Mutating a minibinder against a Cytophagales tetratricopeptide repeat protein

The target is a tetratricopeptide repeat protein from Cytophagales: MNKFKIAALALFMICLGVKAQDSTTTAVKDSSKAVKDQGALRIYQMALRYNDPSVAKNKLYELIVQNPENPRYAELLASLYYEMEQFSSAALVALDILKVDDQNIPALEIAAYSLEQLGALDRALPHFESLHLLSGDMFSLYKTAYLQYSLKKYDEALNSVEMLVKNNKSEEQKLTFPLEDNSTQDVSMKAAALNLKGLIYKDQGATSEAKTAFEAALANEPEFAIAKKNLSDLNK

The starting binder has 70 residues: MKIIDVVFDLYEFLRERGGLDEFGRPSFEAMKVFFLFRFFLSQSKRKPSRSELVSIFEKIFFRFREENGR

The predicted pose of the binder on its target:
Amino acid sequence: MNKFKIAALALFMICLGVKAQDSTTTAVKDSSKAVKDQGALRIYQMALRYNDPSVAKNKLYELIVQNPENPRYAELLASLYYEMEQFSSAALVALDILKVDDQNIPALEIAAYSLEQLGALDRALPHFESLHLLSGDMFSLYKTAYLQYSLKKYDEALNSVEMLVKNNKSEEQKLTFPLEDNSTQDVSMKAAALNLKGLIYKDQGATSEAKTAFEAALANEPEFAIAKKNLSDLNK
Amino acid sequence: MKIIDVVFDLYEFLRERGGLDEFGRPSFEAMKVFFLFRFFLSQSKRKPSRSELVSIFEKIFFRFREENGR
Repeated sequence: MNKFKIAALALFMICLGVKAQDSTTTAVKDSSKAVKDQGALRIYQMALRYNDPSVAKNKLYELIVQNPENPRYAELLASLYYEMEQFSSAALVALDILKVDDQNIPALEIAAYSLEQLGALDRALPHFESLHLLSGDMFSLYKTAYLQYSLKKYDEALNSVEMLVKNNKSEEQKLTFPLEDNSTQDVSMKAAALNLKGLIYKDQGATSEAKTAFEAALANEPEFAIAKKNLSDLNK
Repeated sequence: MKIIDVVFDLYEFLRERGGLDEFGRPSFEAMKVFFLFRFFLSQSKRKPSRSELVSIFEKIFFRFREENGR
């Protein structure tokens, strides 16, 4: 076989391969990428099992770079940072996800709760508001009301509490509070919201309205220790 | 510092109960439980022991499942 026969074979393969090379090259690249991504994911899962978040983070960064269109790997990284109490890193990753999709619920959660942990309550608040609006989650609404109260936005906080109290889901969902004897107390979210209403009025010096709100919390949850204490503190 | 030691115990609990997704991340449900658990911690005046933390997380997890269709 001389140079001309080899060249003819190469040209024939090129002509057929314009479609097939592109399809074959794409399929080979996709297979090779899939194998690499599977390997990185397996190492990530092994690292989590062995309590090695450094290796796990390293593989998540690799998966993010190789899959920029897939938000799942950045969501996993934000979640891992949050669970390791690296709240600034968690917030940065979550906020970058939200720049692309401002309705990404996993990213809204990590941004909201991480910014709260950092004490950036004014920055956390809009994310809790978005979570409630998008998911109807009553705990996100409770956090909205609590942050509005903490920021001294009392009229907004009272409105958020009213929304909680009027929604039947708030009676069905509970929060866990610590007791002084090291036990726990489960309290309806409605009762927790009514107690917060009392705190809002107390902060404004509206003692009569605070008393009524704490009493309403106790009407809902008669053994609510925090509401009992708050009511007692008013009667001094 | 005690919270971070318990986080990996909580992962083991979740793994046994289908609380991790296919990537080993806490499920949408389990993340809500983590947020409720941290709310409890924010209300605590003392630091619970390791066994108390695990027990309280387990309680919140099973209560959340009952509240949401179990």

The site runs across the target's helices, with exposed aromatics such as Tyr82, Tyr113 and Phe139 among charged residues, onto the strands and loops around Phe177. The binder meets it with three helices and their connecting loops. All structures and binding effects here come from prediction, not from the bench. Each step mutates the current lead, initially the starting binder.

1. In terms of predicted binding, Met31Val with Leu36Tyr and Ser44Asp is a setback. In the binder's second helix, Tyr36 adds a contact with target Leu175, but the shorter Val31 no longer rests on target Tyr82. Asp44, in the following loop, stays against target Pro178. Lost packing at 31 may contribute, though no mutation is isolated.

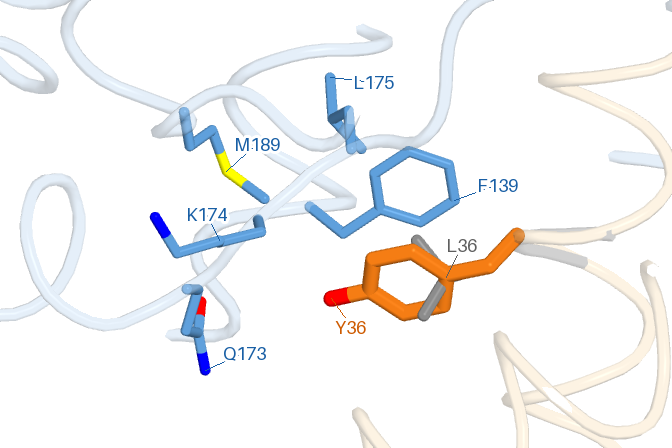
Leu36Tyr near target Phe139 and Leu175, with the old side chain gray, the new one orange and target residues blue. The close-ups each come from a single predicted structure, whose polar contacts are dashed; only those that persist from model to model count as bonds in the text.

2. The Phe35Ile, Glu52Arg, Arg63Glu variant looks like a far worse binder in the model. Ile35, in the second helix, gives up target Tyr82 and Glu109 while reaching Phe139. In the third helix, Arg52 gains a hydrogen bond to the target's Asn182 backbone, but Glu63 loses arginine's bonds to target Lys174 and Thr176 and faces Asp186 with like charge instead of a salt bridge. Both the lost ring and this repulsion plausibly hurt.

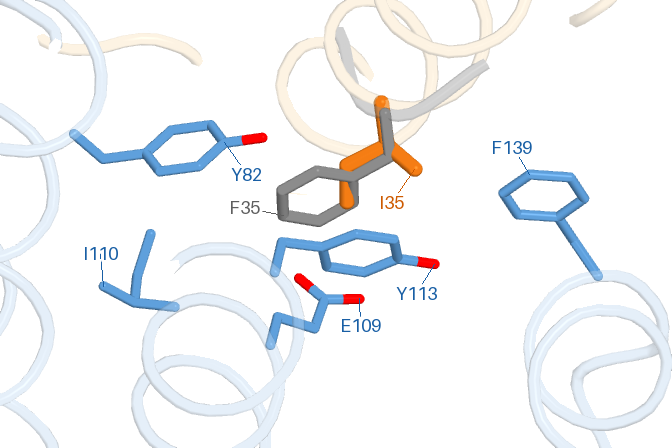
Phe35Ile among target Tyr82, Glu109, Tyr113 and Phe139.

3. Phe39Met alone is predicted to weaken binding. From the second helix, Phe39 packs against target Phe139, Tyr142, Leu175 and Phe177, whereas methionine keeps only Leu175. A flexible chain apparently fills this aromatic pocket less well than a flat ring.

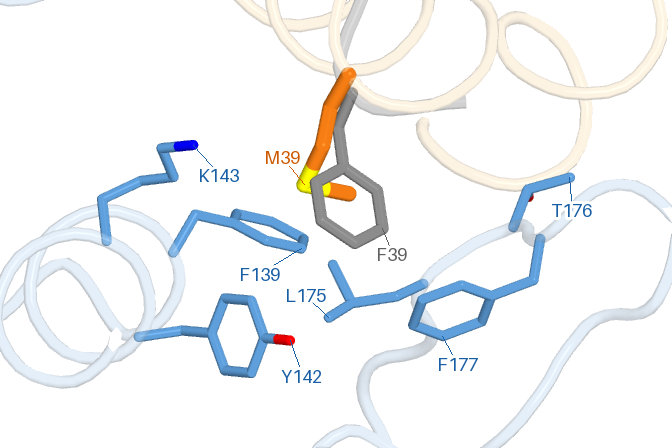
Phe39Met beside target Phe139, Tyr142, Leu175 and Phe177.

4. Phe39Met with Gln43Phe and Glu52Asn is a computed step backward. Met39 retains more of the pocket here but still misses target Tyr142. One turn along, Phe43 adds target Tyr146 to its packing on Phe177 and Pro178, while Asn52 makes no lasting contact. The added ring does not seem to compensate.

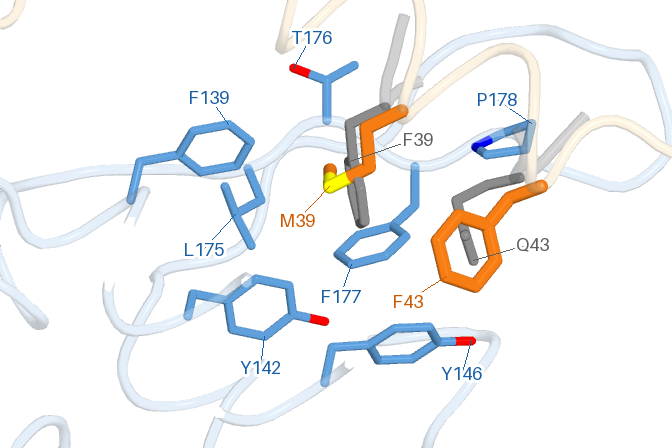
Phe39Met and Gln43Phe with target Tyr142, Tyr146, Phe177 and Pro178.

5. The Arg15Val, Phe28Lys, Phe39Tyr variant is predicted to bind far worse. Val15 removes a like charge near target Arg49, Lys28 shifts from target Ile105 to Pro106, and Tyr39 keeps the pocket while hydrogen-bonding to target Tyr142. These contacts do not explain the drop, although elsewhere binder Tyr11 and Pro26 lose interactions with target Glu83.

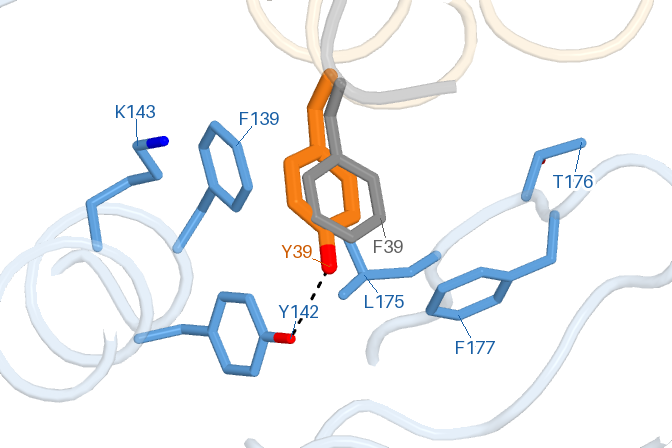
Phe39Tyr near target Phe139, Tyr142 and Phe177.

6. Arg25His strengthens modelled binding and is carried forward in the current lead. In the binder's first loop, arginine sits close to target Arg72, another positive charge. Histidine keeps the packing on target Leu76 and hydrogen-bonds to Ser79 and Glu83. The gain probably comes from trading repulsion for a compact, mostly neutral ring with polar partners.

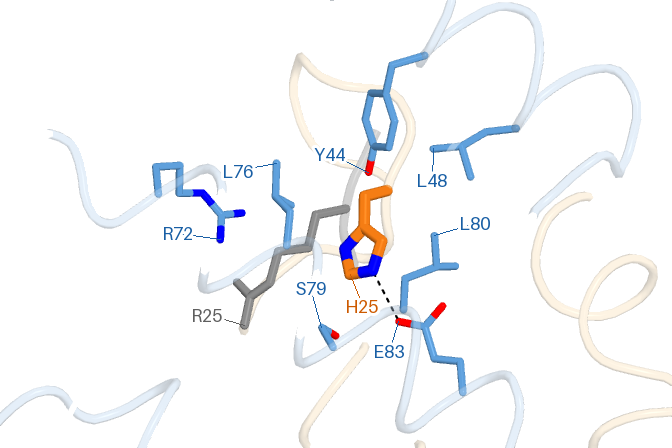
Arg25His among target Arg72, Leu76, Ser79 and Glu83.

7. In predicted binding, Ile3Val with Tyr11Arg and Gln43Phe is neither a gain nor a loss, so the lead stands. Position 3 only grazes target Glu85 either way. Also in the first helix, Arg11 exchanges tyrosine's packing on target Leu48 and hydrogen bond to Glu83 for a salt bridge to Glu83. Phe43 again reaches target Tyr146. Small effects may be cancelling.

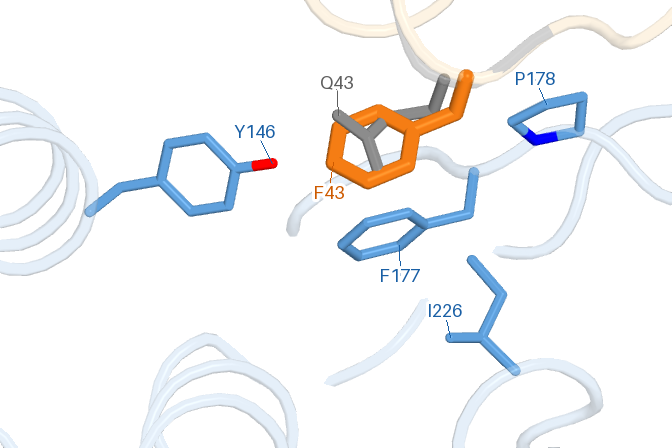
Gln43Phe beside target Tyr146, Phe177 and Pro178.

8. The Lys45Pro variant looks neither better nor worse in the model and is not kept. In the binder's second loop, lysine has no stable partner, while proline lies against target Pro178 and Glu180. Extra contact need not improve the prediction.

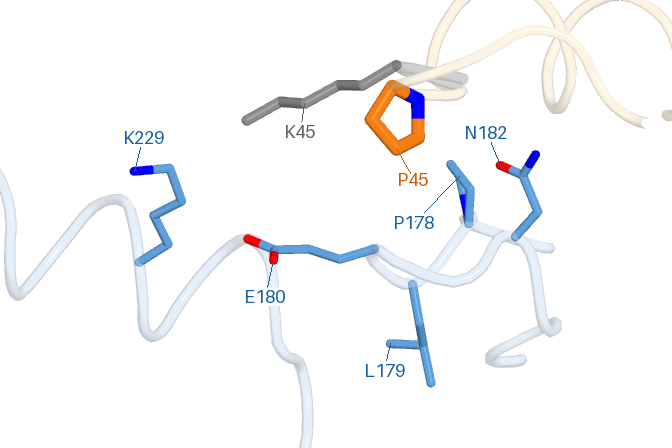
Lys45Pro near target Pro178 and Glu180.

9. Lys47Pro preserves predicted binding, leaving the lead unchanged. This lysine in the same loop also lacks a lasting contact, and proline merely brushes target Asn182. The position is probably too peripheral to matter much.

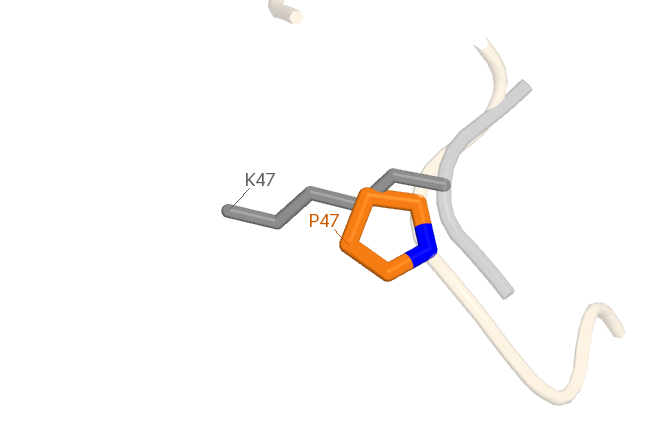
Lys47Pro, with no target residue close enough to be drawn.

10. Phe23His with Pro26Asp and Phe39Met is a large step backward in computed binding. In the first loop, His23 gains a hydrogen bond to target Gln45 but leaves Arg72 and Leu76. Asp26 replaces packing on target Glu83 with like charge, and binder His25 loses its hold on that glutamate. Met39, already unfavorable alone, misses target Phe139 and Phe177. The loop changes probably compound that loss.

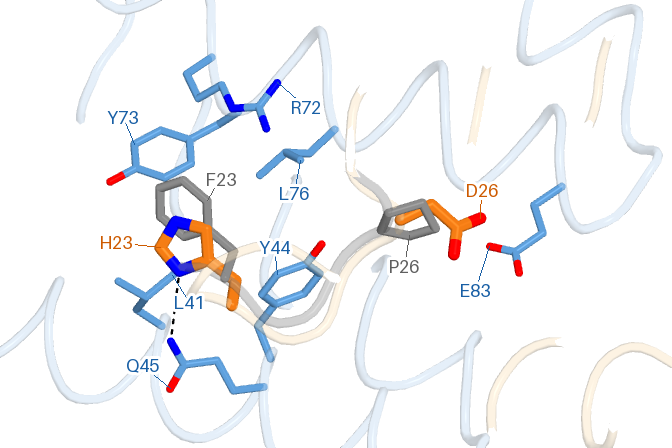
Phe23His and Pro26Asp with target Gln45, Arg72, Leu76 and Glu83.

11. The Asp21His, Phe40Ala, Lys59Arg variant is expected to be a worse binder. His21 forfeits the first loop's salt bridge to target Arg72. Phe40, in the second helix, covers target Thr176, Phe177, Pro178 and Thr184, but alanine reaches only Thr176. The third helix's new salt bridge, from Arg59 to target Asp186, apparently cannot offset these losses.

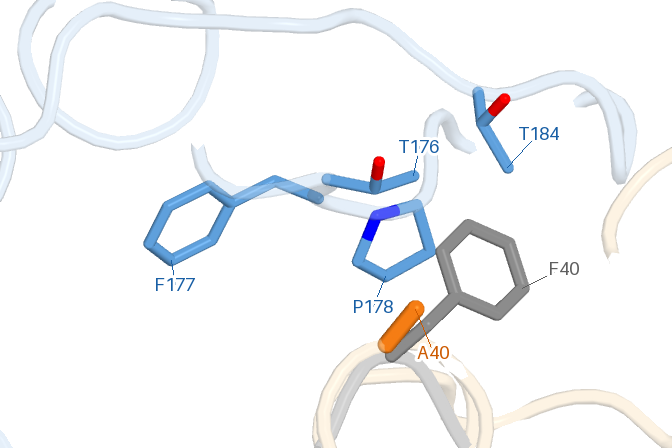
Phe40Ala near target Thr176, Phe177, Pro178 and Thr184.

12. Together, Tyr11Phe, Glu22Asp and Phe40Asp greatly weaken predicted binding. Phe11 lacks the hydroxyl that bonds to target Glu83 and also leaves Leu48, while Asp22 retains the backbone hydrogen bond to target Gln45. Like alanine, Asp40 touches only target Thr176, and binder Phe39 slips off target Phe177. Putting a charge where a ring was packed is a likely contributor.

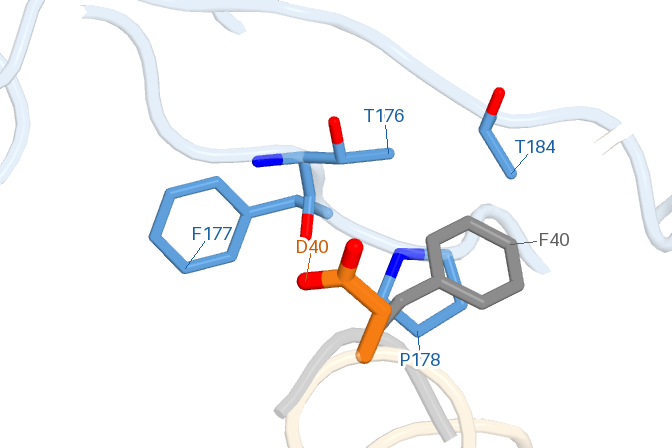
Phe40Asp beside target Thr176, Phe177, Pro178 and Thr184.

13. In modelled binding, Ile3Val with Phe8Pro and Glu67Gln is an improvement, and all three join the current lead. Their contacts hardly change: Val3 grazes target Glu85, Pro8 packs on target Asn51, and Gln67, in the third helix, keeps target Gln173 and the Lys174 backbone. Elsewhere, binder Ser44 and Arg46 gain hydrogen bonds to the target's Asp181–Asn182 loop. The cause is unclear, and since proline usually strains a helix, Pro8 is no general recipe.

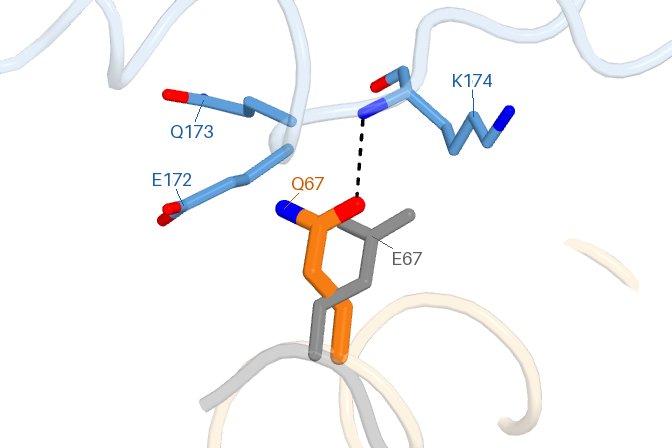
Glu67Gln near target Glu172, Gln173 and Lys174.

14. The Phe23Tyr variant is predicted to bind about as well as the current lead, which stays. Either ring packs on target Leu41, Tyr44, Tyr73 and Leu76, and the hydroxyl finds no hydrogen-bond partner on the target. The ring seems to do the work.

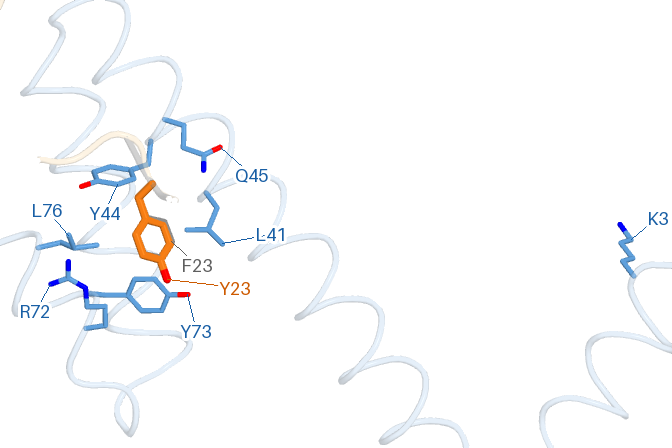
Phe23Tyr among target Leu41, Tyr44, Tyr73 and Leu76.

15. Arg38His preserves computed binding and is not adopted. In the second helix, histidine still packs on target Tyr82 but loses the hydrogen bond to it, the contact with Phe87 and the salt bridge to Glu85. Those interactions may be worth less than they look.

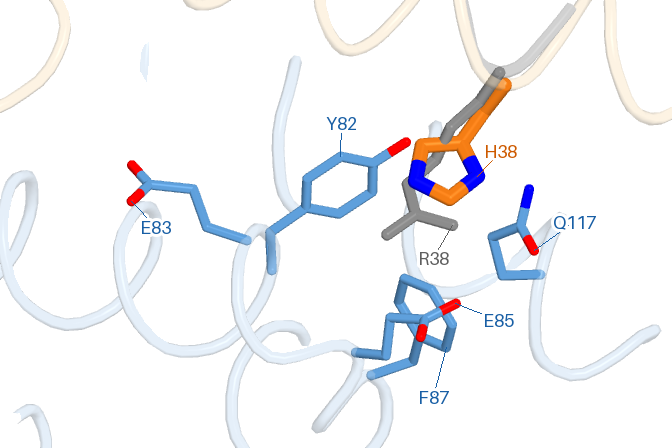
Arg38His beside target Tyr82, Glu85 and Phe87.

The best design comes from step 13 and carries Ile3Val, Phe8Pro, Arg25His and Glu67Gln. Its interface is confidently modelled, and it is predicted to bind far better than the start: MKVIDVVPDLYEFLRERGGLDEFGHPSFEAMKVFFLFRFFLSQSKRKPSRSELVSIFEKIFFRFREQNGR

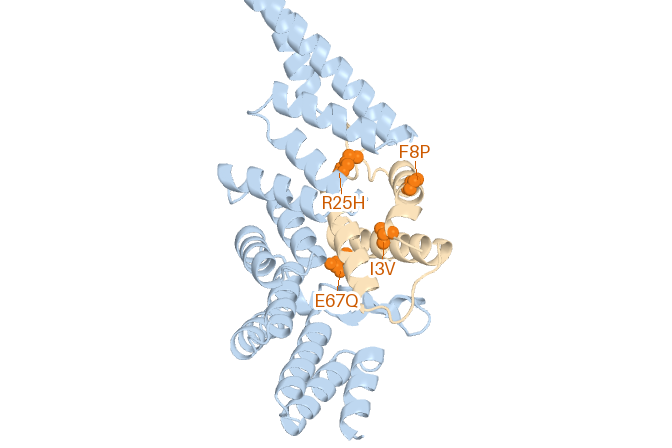
The final complex, with the target pale blue, the binder pale orange and side chains that differ from the start as orange spheres.

The predictions favor an aromatic face on the binder's second helix. Phe39, in the pocket of target Phe139, Tyr142, Leu175 and Phe177, has the most direct support. Phe35 on target Tyr82 and Tyr113, and Phe40 over target Thr176 to Pro178, also look important, though they change only alongside other mutations. In the first loop, the model prefers histidine to arginine at 25, near target Glu83, and accepts phenylalanine or tyrosine at 23.

Less certainly, charges should complement the target's: binder Asp21 opposite Arg72, binder Arg63 opposite Asp186, and a hydrogen-bond donor at 11 facing Glu83. Binder positions 38, 45 and 47 tolerate the substitutions tried. The predictions argue against methionine at 39, small or acidic residues at 40, and acidic residues at 26 or 63, where the target already presents a carboxylate.